A glycine, with no side chain to cover its backbone, sits where a short loop runs into a β-strand of the target, a bacterial protein containing a HicB-like antitoxin domain. Nearby strands and a helix complete the site considered here, for which a 116-residue nanobody is varied step by step. Nothing was measured at the bench: every structure and outcome comes from a structure prediction model.

Target sequence: MKKQERFFYPAIFTYNGKKEIAVVFPDLGCATSGKDEADALLSARELLGCVLCGLEDDGEPIPKASHLSNIKTGKNEKSVLIDVYLPTYRMMQKTRSVNRTVTLPAWLNALASEHNINCSQLLQESLKKQFQTVLQTR

Starting nanobody: EVQLVESGGGLVQPGRSLTLSCAASGPDVFLFTMGWYRQAPGKQRELVAAIFHRRIEYADSVKGRFTISRDNAKNSIYLQMNSLRPEDTALYYCAAKLYRGAPPYWGQGTQVTVSS

Predicted starting complex, target first:
């Protein structure tokens, strides 16, 4: 059966004056926020991809998207249609396009970047230190 | 990770009221679908009430008698239970879901007993 590749879901952006913009996906029961509209949009797209991948990985049905025109909004709210191309996001989640030598969990790579760690160099050094009793068969 | 702690359970007479509280530590409750579930002895755990954003859902058996609410400043949800009946006797659990269809995070539960 062919997997659906592009998904469109309405989101609700809530503007709170000087504070962060809240983003809610009513069909998916999830929410995020951003410092400004650009950050909110990017965070919303990332959340959408993450949740859809999570549902697929768990074997859960993906909720049907509401039509944007049917989304009810209150004061300081705007409805926005958000899309994601899921195959690209699946690739980033599952196969961290690493070099031909190693793979890393995405959360660990993010931490290393935050602390300015050269992961390739650190891995090589750690492996060299572990090689003092090397098994020949591998 | 999110930790959920229920309180407010107890023994009450039929027709009386109780308020359950669930305090969350960690992420804001606004980010979750929050809910109350209950499990009577020998029965399956069942949804009582859920809240996400402006959406609220109740089981038919409690509609009109129970009210769920959320206080983002205290990072808590509440269940106001009015006109309690013996069949409301159960262990009540607070639950949080990151998204629709996600496995819930569960609290330890608080016992509600309705009897003379």
């Amino acid at each position: 059966m062919k997997k659906q590749e592009r998904f469109f879901y309405p989101a609700i952006f809530t503007y709170n004056g000087k504070k962060e913009i809240a983003v809610v996906f009513p069909d998916l029961g999830c929410a995020t926020s951003g410092k400004d509209e650009a950050d909110a949009l990017l965070s919303a797209r990332e959340l959408l991809g993450c949740v859809l991948c999570g549902l697929e990985d768990d074997g859960e049905p993906i909720p049907k998207a509401s039509h944007l025109s049917n989304i009810k909004t209150g004061k300081n709210e705007k409805s926005v249609l958000i899309d994601v191309y899921l195959p690209t996001y699946r690739m980033m989640q599952k196969t961290r396009s690493v070099n031909r030598t190693v793979t890393l969990p995405a959360w660990l790579n993010a931490l290393a970047s935050e602390h300015n760690i050269n992961c390739s160099q650190l891995l090589q050094e750690s492996l060299k230190k572990q090689f003092q009793t090397v098994l020949q068969t591998r | 990770e999110v930790q959920l702690v229920e309180s407010g359970g107890g023994l009450v007479q039929p027709g009386r009221s109780l308020t359950l509280s669930c305090a969350a530590s960690g992420p804001d409750v606004f980010l979750f679908t929050m809910g109350w579930y209950r499990q009577a002895p020998g029965k399956q755990r069942e949804l009582v009430a859920a809240i996400f954003h402006r959406r609220i859902e109740y089981a038919d058996s409690v509609k009109g008698r129970f009210t769920i609410s959320r206080d983002n400043a205290k990072n808590s949800i509440y269940l106001q239970m009015n006109s309690l009946r013996p069949e409301d006797t159960a262990l009540y659990y607070c639950a949080a879901k990151l998204y629709r269809g996600a496995p819930p995070y569960w609290g330890q539960g608080t016992q509600v007993t309705v009897s003379s």

Numbering is sequential along each chain and follows no antibody scheme. All swaps are in the binder, and each step is made from, and compared with, the best design so far.

## Step 1: T33N and F52T

Thr33 in CDR1 becomes asparagine and Phe52 in CDR2 becomes threonine. The model cannot place the starting design reliably, so neither has known partners. The variant scores below the start. Its placement is also uncertain, leaving no contacts to explain the loss.

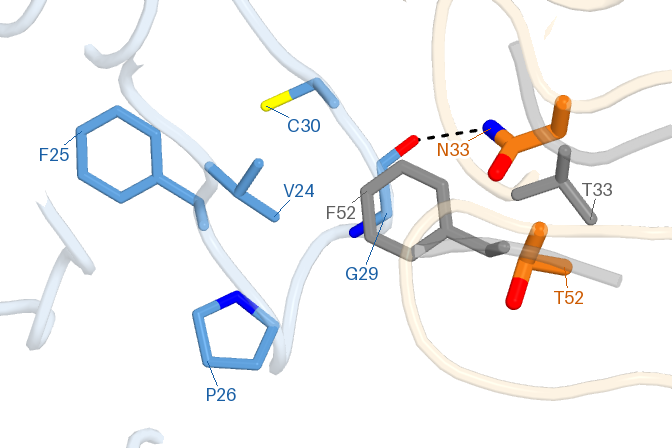
F52T and T33N near target Val24, Pro26, Gly29 and Cys30, with old side chains gray, new ones orange and target residues blue. Throughout, dashed lines are the polar contacts of just the one model drawn; the description keeps to bonds found in a majority of the models.

## Step 2: Y99T and R100D

In CDR3, threonine replaces Tyr99 and aspartate replaces Arg100, removing a ring and reversing a charge. The result is a predicted loss. With neither design docked convincingly, the cause stays open.

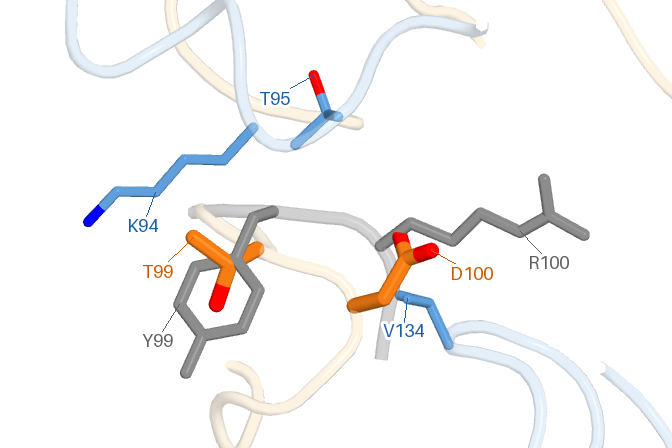
Y99T and R100D near target Lys94, Thr95 and Val134, with the old binder overlaid on the new pose.

## Step 3: G101P

Flexible Gly101 in CDR3 gives way to proline. This swap underperforms in silico, and the start is retained. Proline may restrict the loop unfavorably, but there is no trustworthy complex to check this against.

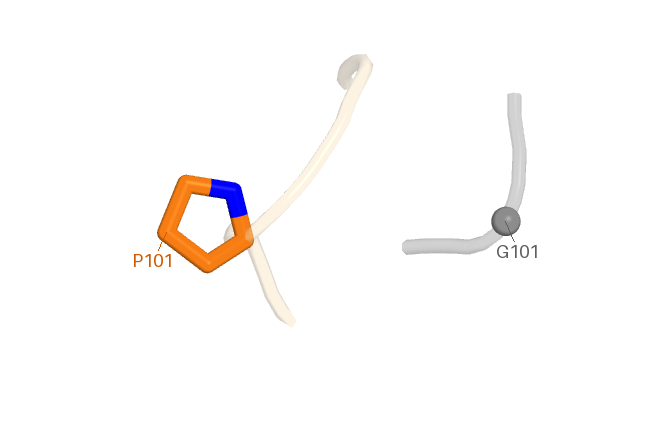
G101P, with the old binder overlaid on the new pose and no target residue close enough to draw.

## Step 4: L31Y

Leu31 in CDR1, which has no assignable contacts, becomes tyrosine. The swap is predicted to boost binding and is carried forward. The nanobody now takes a definite position, with Tyr31 against the target's strand residues Ala31 and Thr32. A flat ring probably covers these small residues better than branched leucine does.

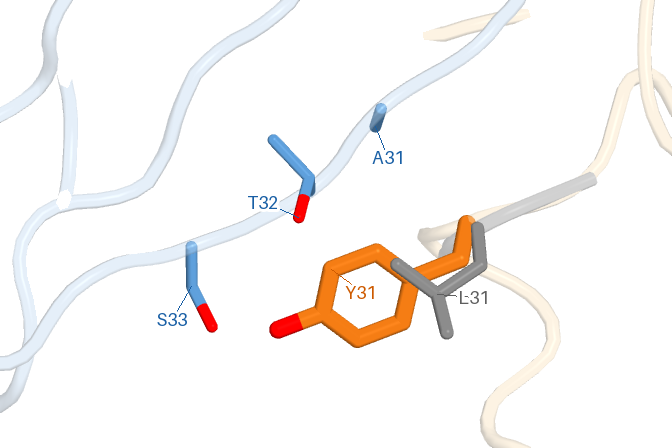
L31Y beside target Ala31, Thr32 and Ser33.

## Step 5: H53V

His53 in CDR2, which rests on the target's Val24, is exchanged for valine. The variant scores far below the best design so far and can no longer be placed with confidence. Although valine is hydrophobic, it may be too short to stand in for a ring here.

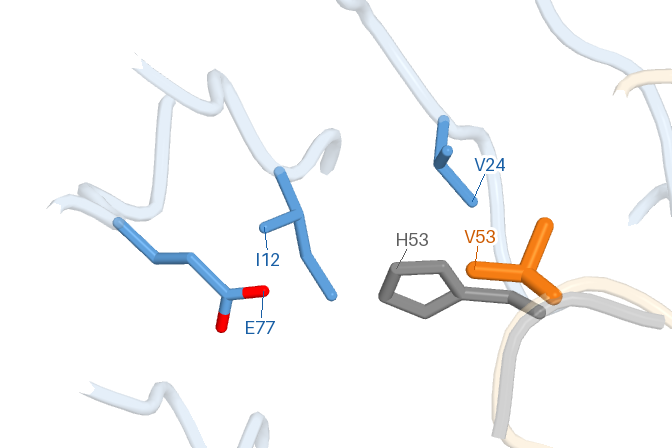
H53V overlaid on the earlier pose, near target Ile12, Val24 and Glu77.

## Step 6: R54D and Y99W

Aspartate replaces Arg54 of CDR2, which forms a salt bridge with the target's Glu77 and a hydrogen bond to its Lys72 backbone. Tryptophan replaces Tyr99, which lies on Val51 and Leu55 of the target helix. A large predicted loss follows, with no dependable pose. Repulsion from Glu77 and crowding at the helix are both plausible, and they cannot be separated.

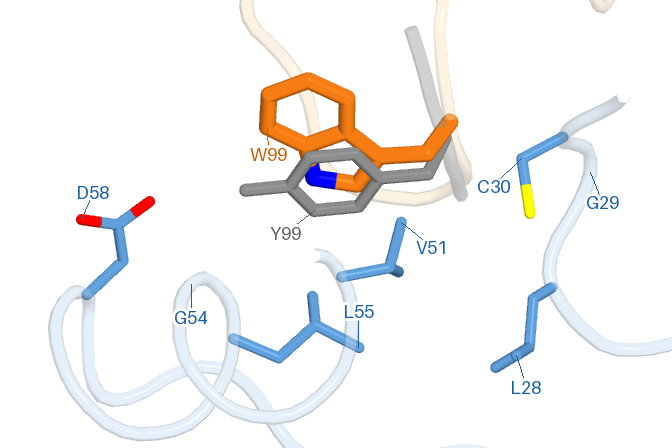
Y99W among target Leu28, Val51, Gly54 and Leu55.

## Step 7: Y99F and R100G

Tyr99, on the target helix, loses its hydroxyl. Glycine replaces Arg100, which leans on the target's Leu28 and shares a backbone hydrogen bond with it. The pair is far inferior by the score, and the docking becomes uncertain. Glycine may loosen the loop that makes this bond, although the missing hydroxyl could also matter.

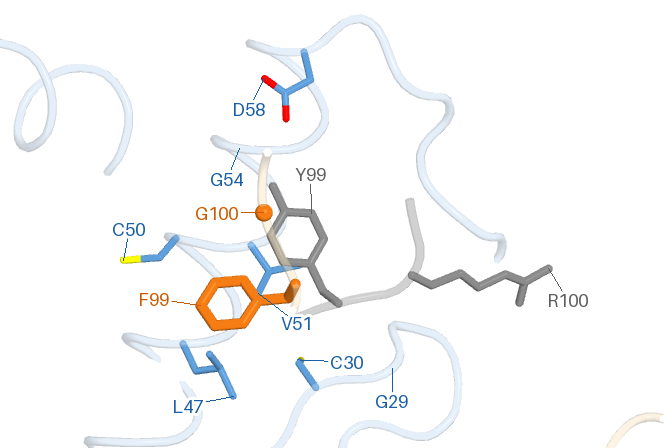
Y99F and R100G near target Gly29, Cys30, Val51 and Gly54.

## Step 8: Y31F and H53W

Tyr31, against the target's Ala31 and Thr32, becomes phenylalanine, while His53, against its Val24, becomes tryptophan. The variant outperforms the best design so far in silico, and both swaps are kept. Phe31 adds the target's Ser33 to the earlier contacts, and Trp53 spans its Ile12, Val24 and Pro26. Wider coverage of that nonpolar patch is a likely reason, though neither swap is tested alone.

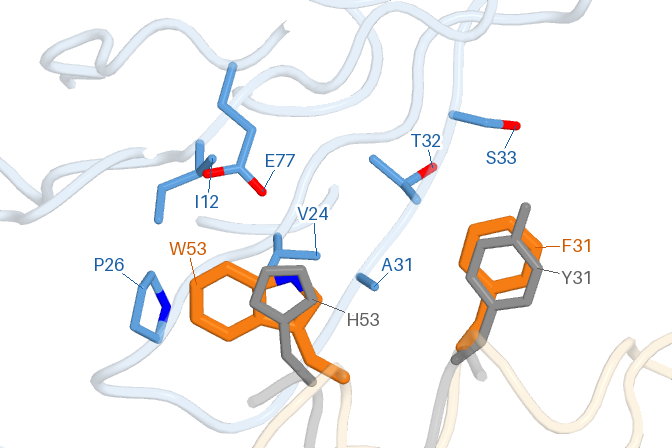
Y31F and H53W with target Ile12, Val24, Pro26 and Ala31 to Ser33.

## Step 9: W53Y

Tyrosine takes the place of Trp53 over the target's Ile12, Val24 and Pro26. The swap is predicted to diminish binding. Tyr53 keeps the first two partners and gains a hydrogen bond to the target's Glu77, but loses Pro26. The new bond apparently does not repay the broader packing of the indole.

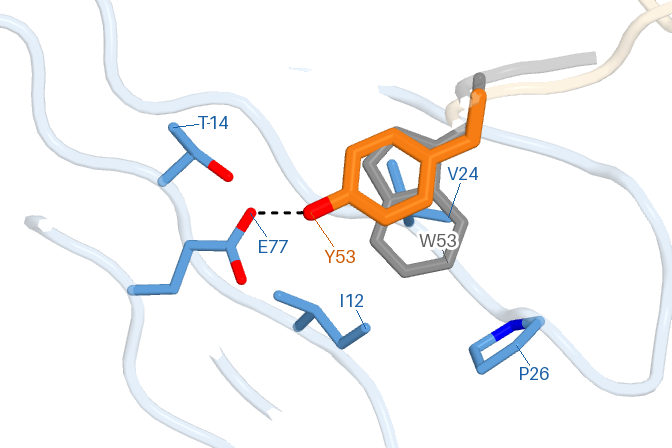
W53Y near target Ile12, Val24, Pro26 and Glu77.

## Step 10: F52L and Y99F

Phe52, which covers the target's Val24, Gly29, Cys30 and Ala31, becomes leucine, and Tyr99, on the helix, becomes phenylalanine. The design underperforms badly in silico and has no settled position. Leucine may fit poorly over the shallow surface around the glycine. However, Y99F is common to this step and step 7, so it may share the blame.

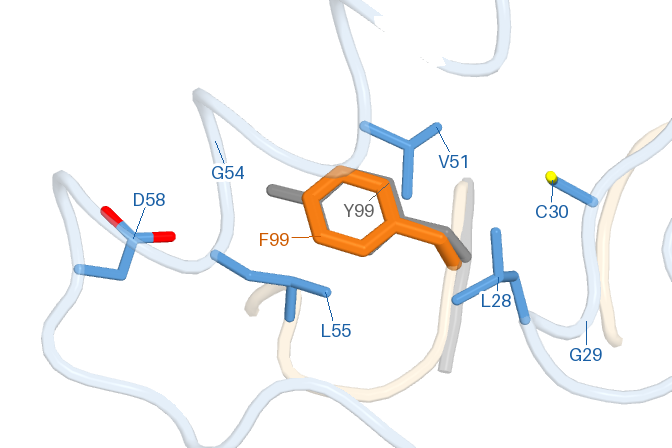
Y99F overlaid on the earlier pose, near target Val51, Leu55 and Asp58.

## Step 11: F31G and W53N

Glycine replaces Phe31 along the target's Ala31 to Ser33, and asparagine replaces Trp53 on the patch around its Val24. The predicted loss is large, and no reliable complex emerges. Removing both rings presumably leaves too little nonpolar surface to bury against the strands.

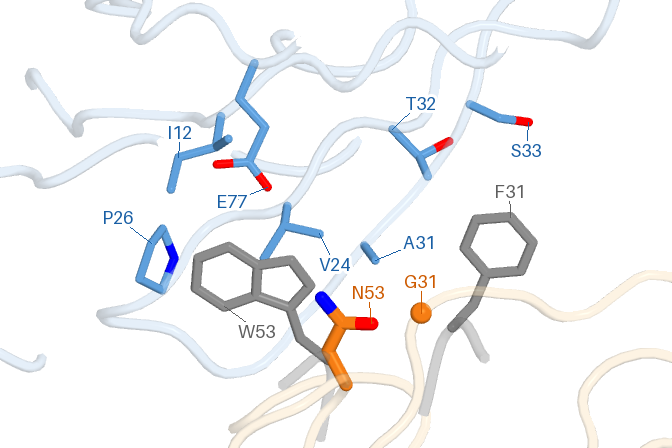
W53N and F31G overlaid on the earlier pose, near target Ile12, Val24, Ala31 and Thr32.

## Step 12: Y99L

Tyr99, in contact with the target's Val51 and Leu55, is changed to leucine. This single swap scores far below the best design so far and leaves the binding mode unresolved. Hydrophobic character alone seems insufficient here, even opposite two aliphatic residues.

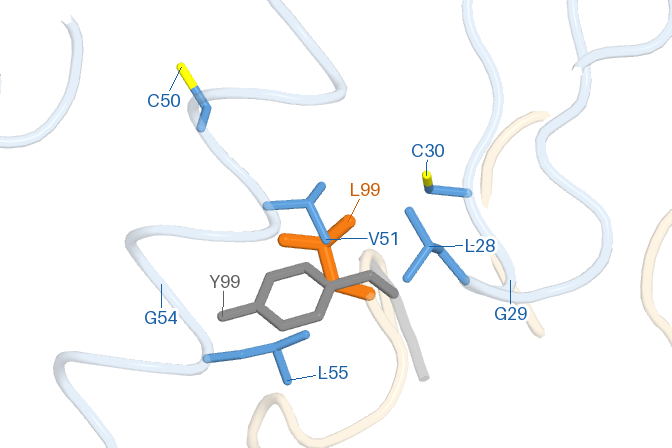
Y99L overlaid on the earlier pose, near target Val51, Gly54 and Leu55.

## Step 13: F31Y and R100I

Phe31, on the target's Ala31 to Ser33, returns to tyrosine. Isoleucine replaces Arg100, which touches the target's Leu28 and Pro63 and hydrogen-bonds to the backbone of its Asp27 and Leu28. The combination is superior by the score and is adopted.

Tyr31 keeps the same partners. Ile100 retains the backbone bond to Leu28 and nestles against Leu28 and Gly29, giving up Asp27 and Pro63. A β-branched side chain may steady this backbone pairing, but the restored hydroxyl could contribute too.

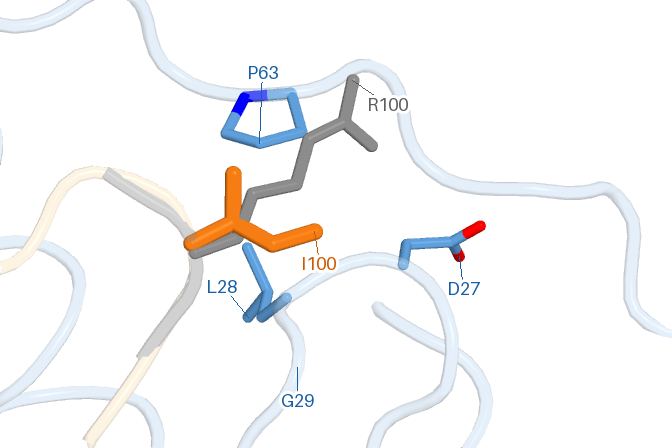
R100I beside target Asp27, Leu28, Gly29 and Pro63.

## Step 14: W53Y and Y99S

Trp53, on the target's Ile12, Val24 and Pro26, becomes tyrosine, and Tyr99, on its Val51 and Leu55, becomes serine. Together they are predicted to diminish binding sharply. Tyr53 again trades Pro26 for the target's Glu77, and Ser99 reaches only Val51. The binder's Ile100 leaves the target's Gly29 for Leu55 and Pro63, which apparently cannot offset thinner packing at two sites.

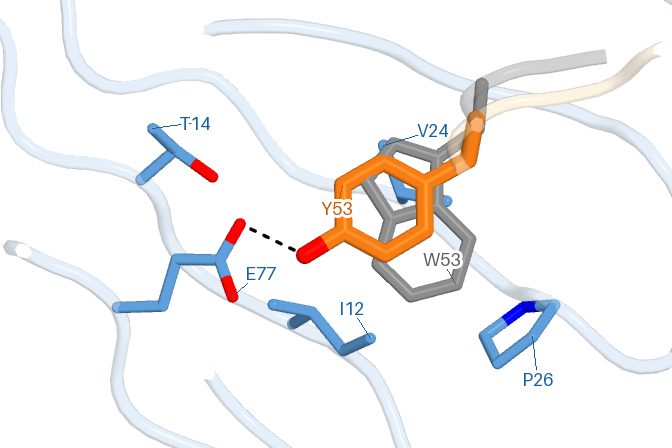
W53Y with target Ile12, Thr14, Val24, Pro26 and Glu77.

## Step 15: Y99N

Asparagine replaces Tyr99 against the target's Val51 and Leu55. The variant is inferior by the score. Asn99 touches only Val51, and the target's Gly29 loses both a hydrogen bond from the binder's Thr33 and its contact with Ile100, which now meets the target's Pro63. Tyrosine may therefore help seat neighboring parts of the interface. The contacts do not explain why asparagine costs less than leucine did.

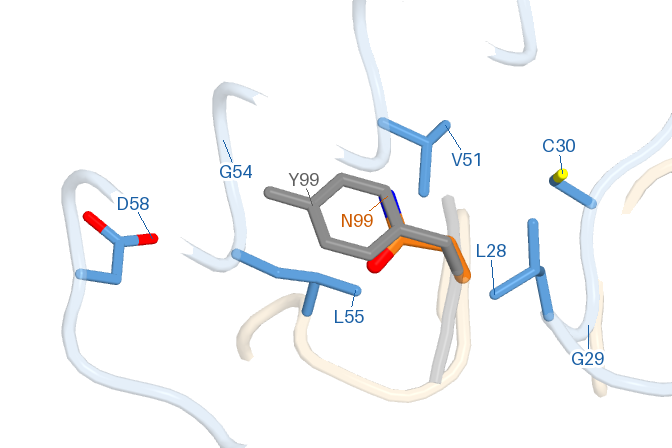
Y99N near target Gly29, Val51 and Leu55.

## Step 16: Y31H and F52T

Histidine replaces Tyr31 along the target's Ala31 to Ser33, and threonine replaces Phe52 over its Val24, Gly29 and Cys30. The design scores far below its parent and loses its defined pose. Smaller, more polar side chains probably cover the strand poorly, though the share of each is unknown.

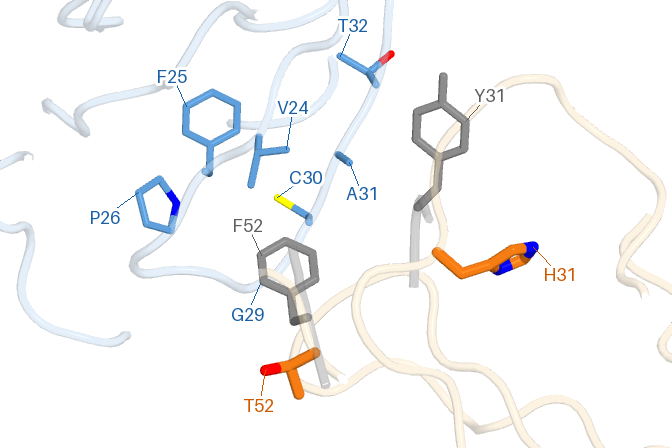
Y31H and F52T near target Val24 and Gly29 to Thr32.

## Step 17: I100H and G101R

Ile100, backbone-bonded to the target's Leu28 and touching Leu28 and Gly29, becomes histidine. Gly101, which only grazes the target's Leu55 and Glu60, becomes arginine. The outcome is a large predicted loss.

The nanobody shifts. His100 lies on the target's Val51, Gly54 and Leu55, bonding to the Leu55 backbone, while the binder's Tyr99 loses Leu55. Arg101 forms salt bridges with the target's Asp57 and Asp58, and the binder's Arg55 forms one with the target's Asp27. Surface charge pairs compete with water and probably fail to compensate for the lost pairing with Leu28.

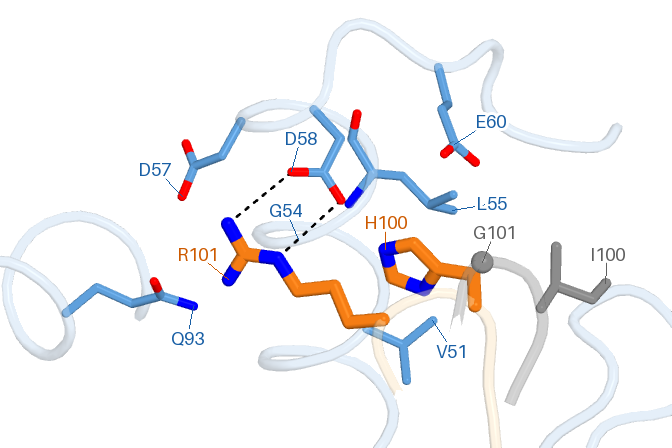
I100H and G101R near target Val51, Leu55, Asp57 and Asp58, with the old binder overlaid on the new pose.

## Step 18: R55Q

Arg55 in CDR2, which lies against the target's Pro26 and hydrogen-bonds to its backbone, becomes glutamine. The swap brings a predicted gain and is kept. Gln55 makes the same contacts, so these do not explain the difference. A shorter, neutral donor may simply be less costly to hold in place.

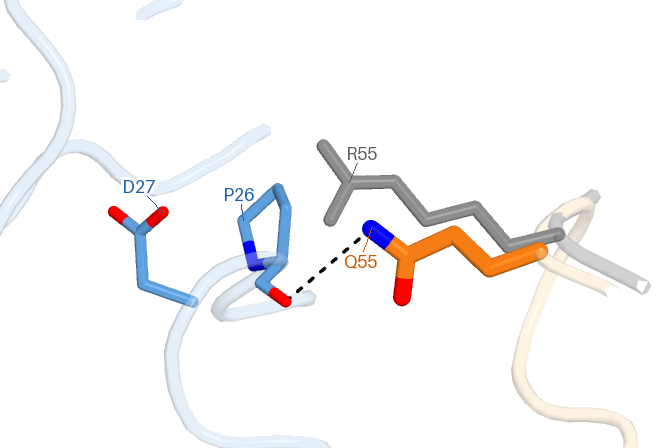
R55Q beside target Pro26 and Asp27.

## The resulting design

The design from step 18 is the best overall. It carries L31Y, H53W, R55Q and R100I, scores far above the start and has a confidently modelled interface.

Final sequence: EVQLVESGGGLVQPGRSLTLSCAASGPDVFYFTMGWYRQAPGKQRELVAAIFWRQIEYADSVKGRFTISRDNAKNSIYLQMNSLRPEDTALYYCAAKLYIGAPPYWGQGTQVTVSS

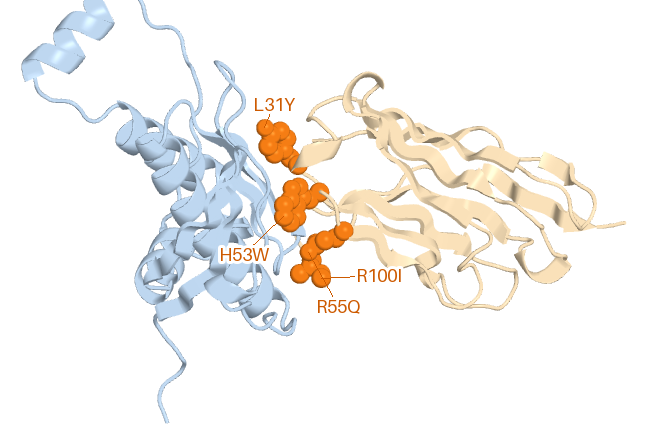
The final complex, with the target pale blue, the binder pale orange and side chains that differ from the start as orange spheres.

The predictions favor a binder that lays aromatic rings across the target's strands. Binder position 31 takes tyrosine or phenylalanine over the target's Ala31 to Ser33, and Phe30 covers its Ala22 and Val24. Phe52, varied only in paired swaps, sits over the target's Val24 and Gly29 to Ala31. Tryptophan is preferred at position 53, where it spans the target's Ile12, Val24 and Pro26. Against the target helix, every variant lacking Tyr99 scores below its parent.

The favored hydrogen bonds go mostly to the target's backbone: Thr33 to Gly29, Gln55 to Pro26, and the main chain of hydrophobic Ile100 to Leu28. The binder's Arg54 adds a salt bridge to the target's Glu77. The predictions argue against shrinking the rings, substituting aliphatic side chains for them, or giving up packing and backbone pairing for extra hydrogen bonds and salt bridges.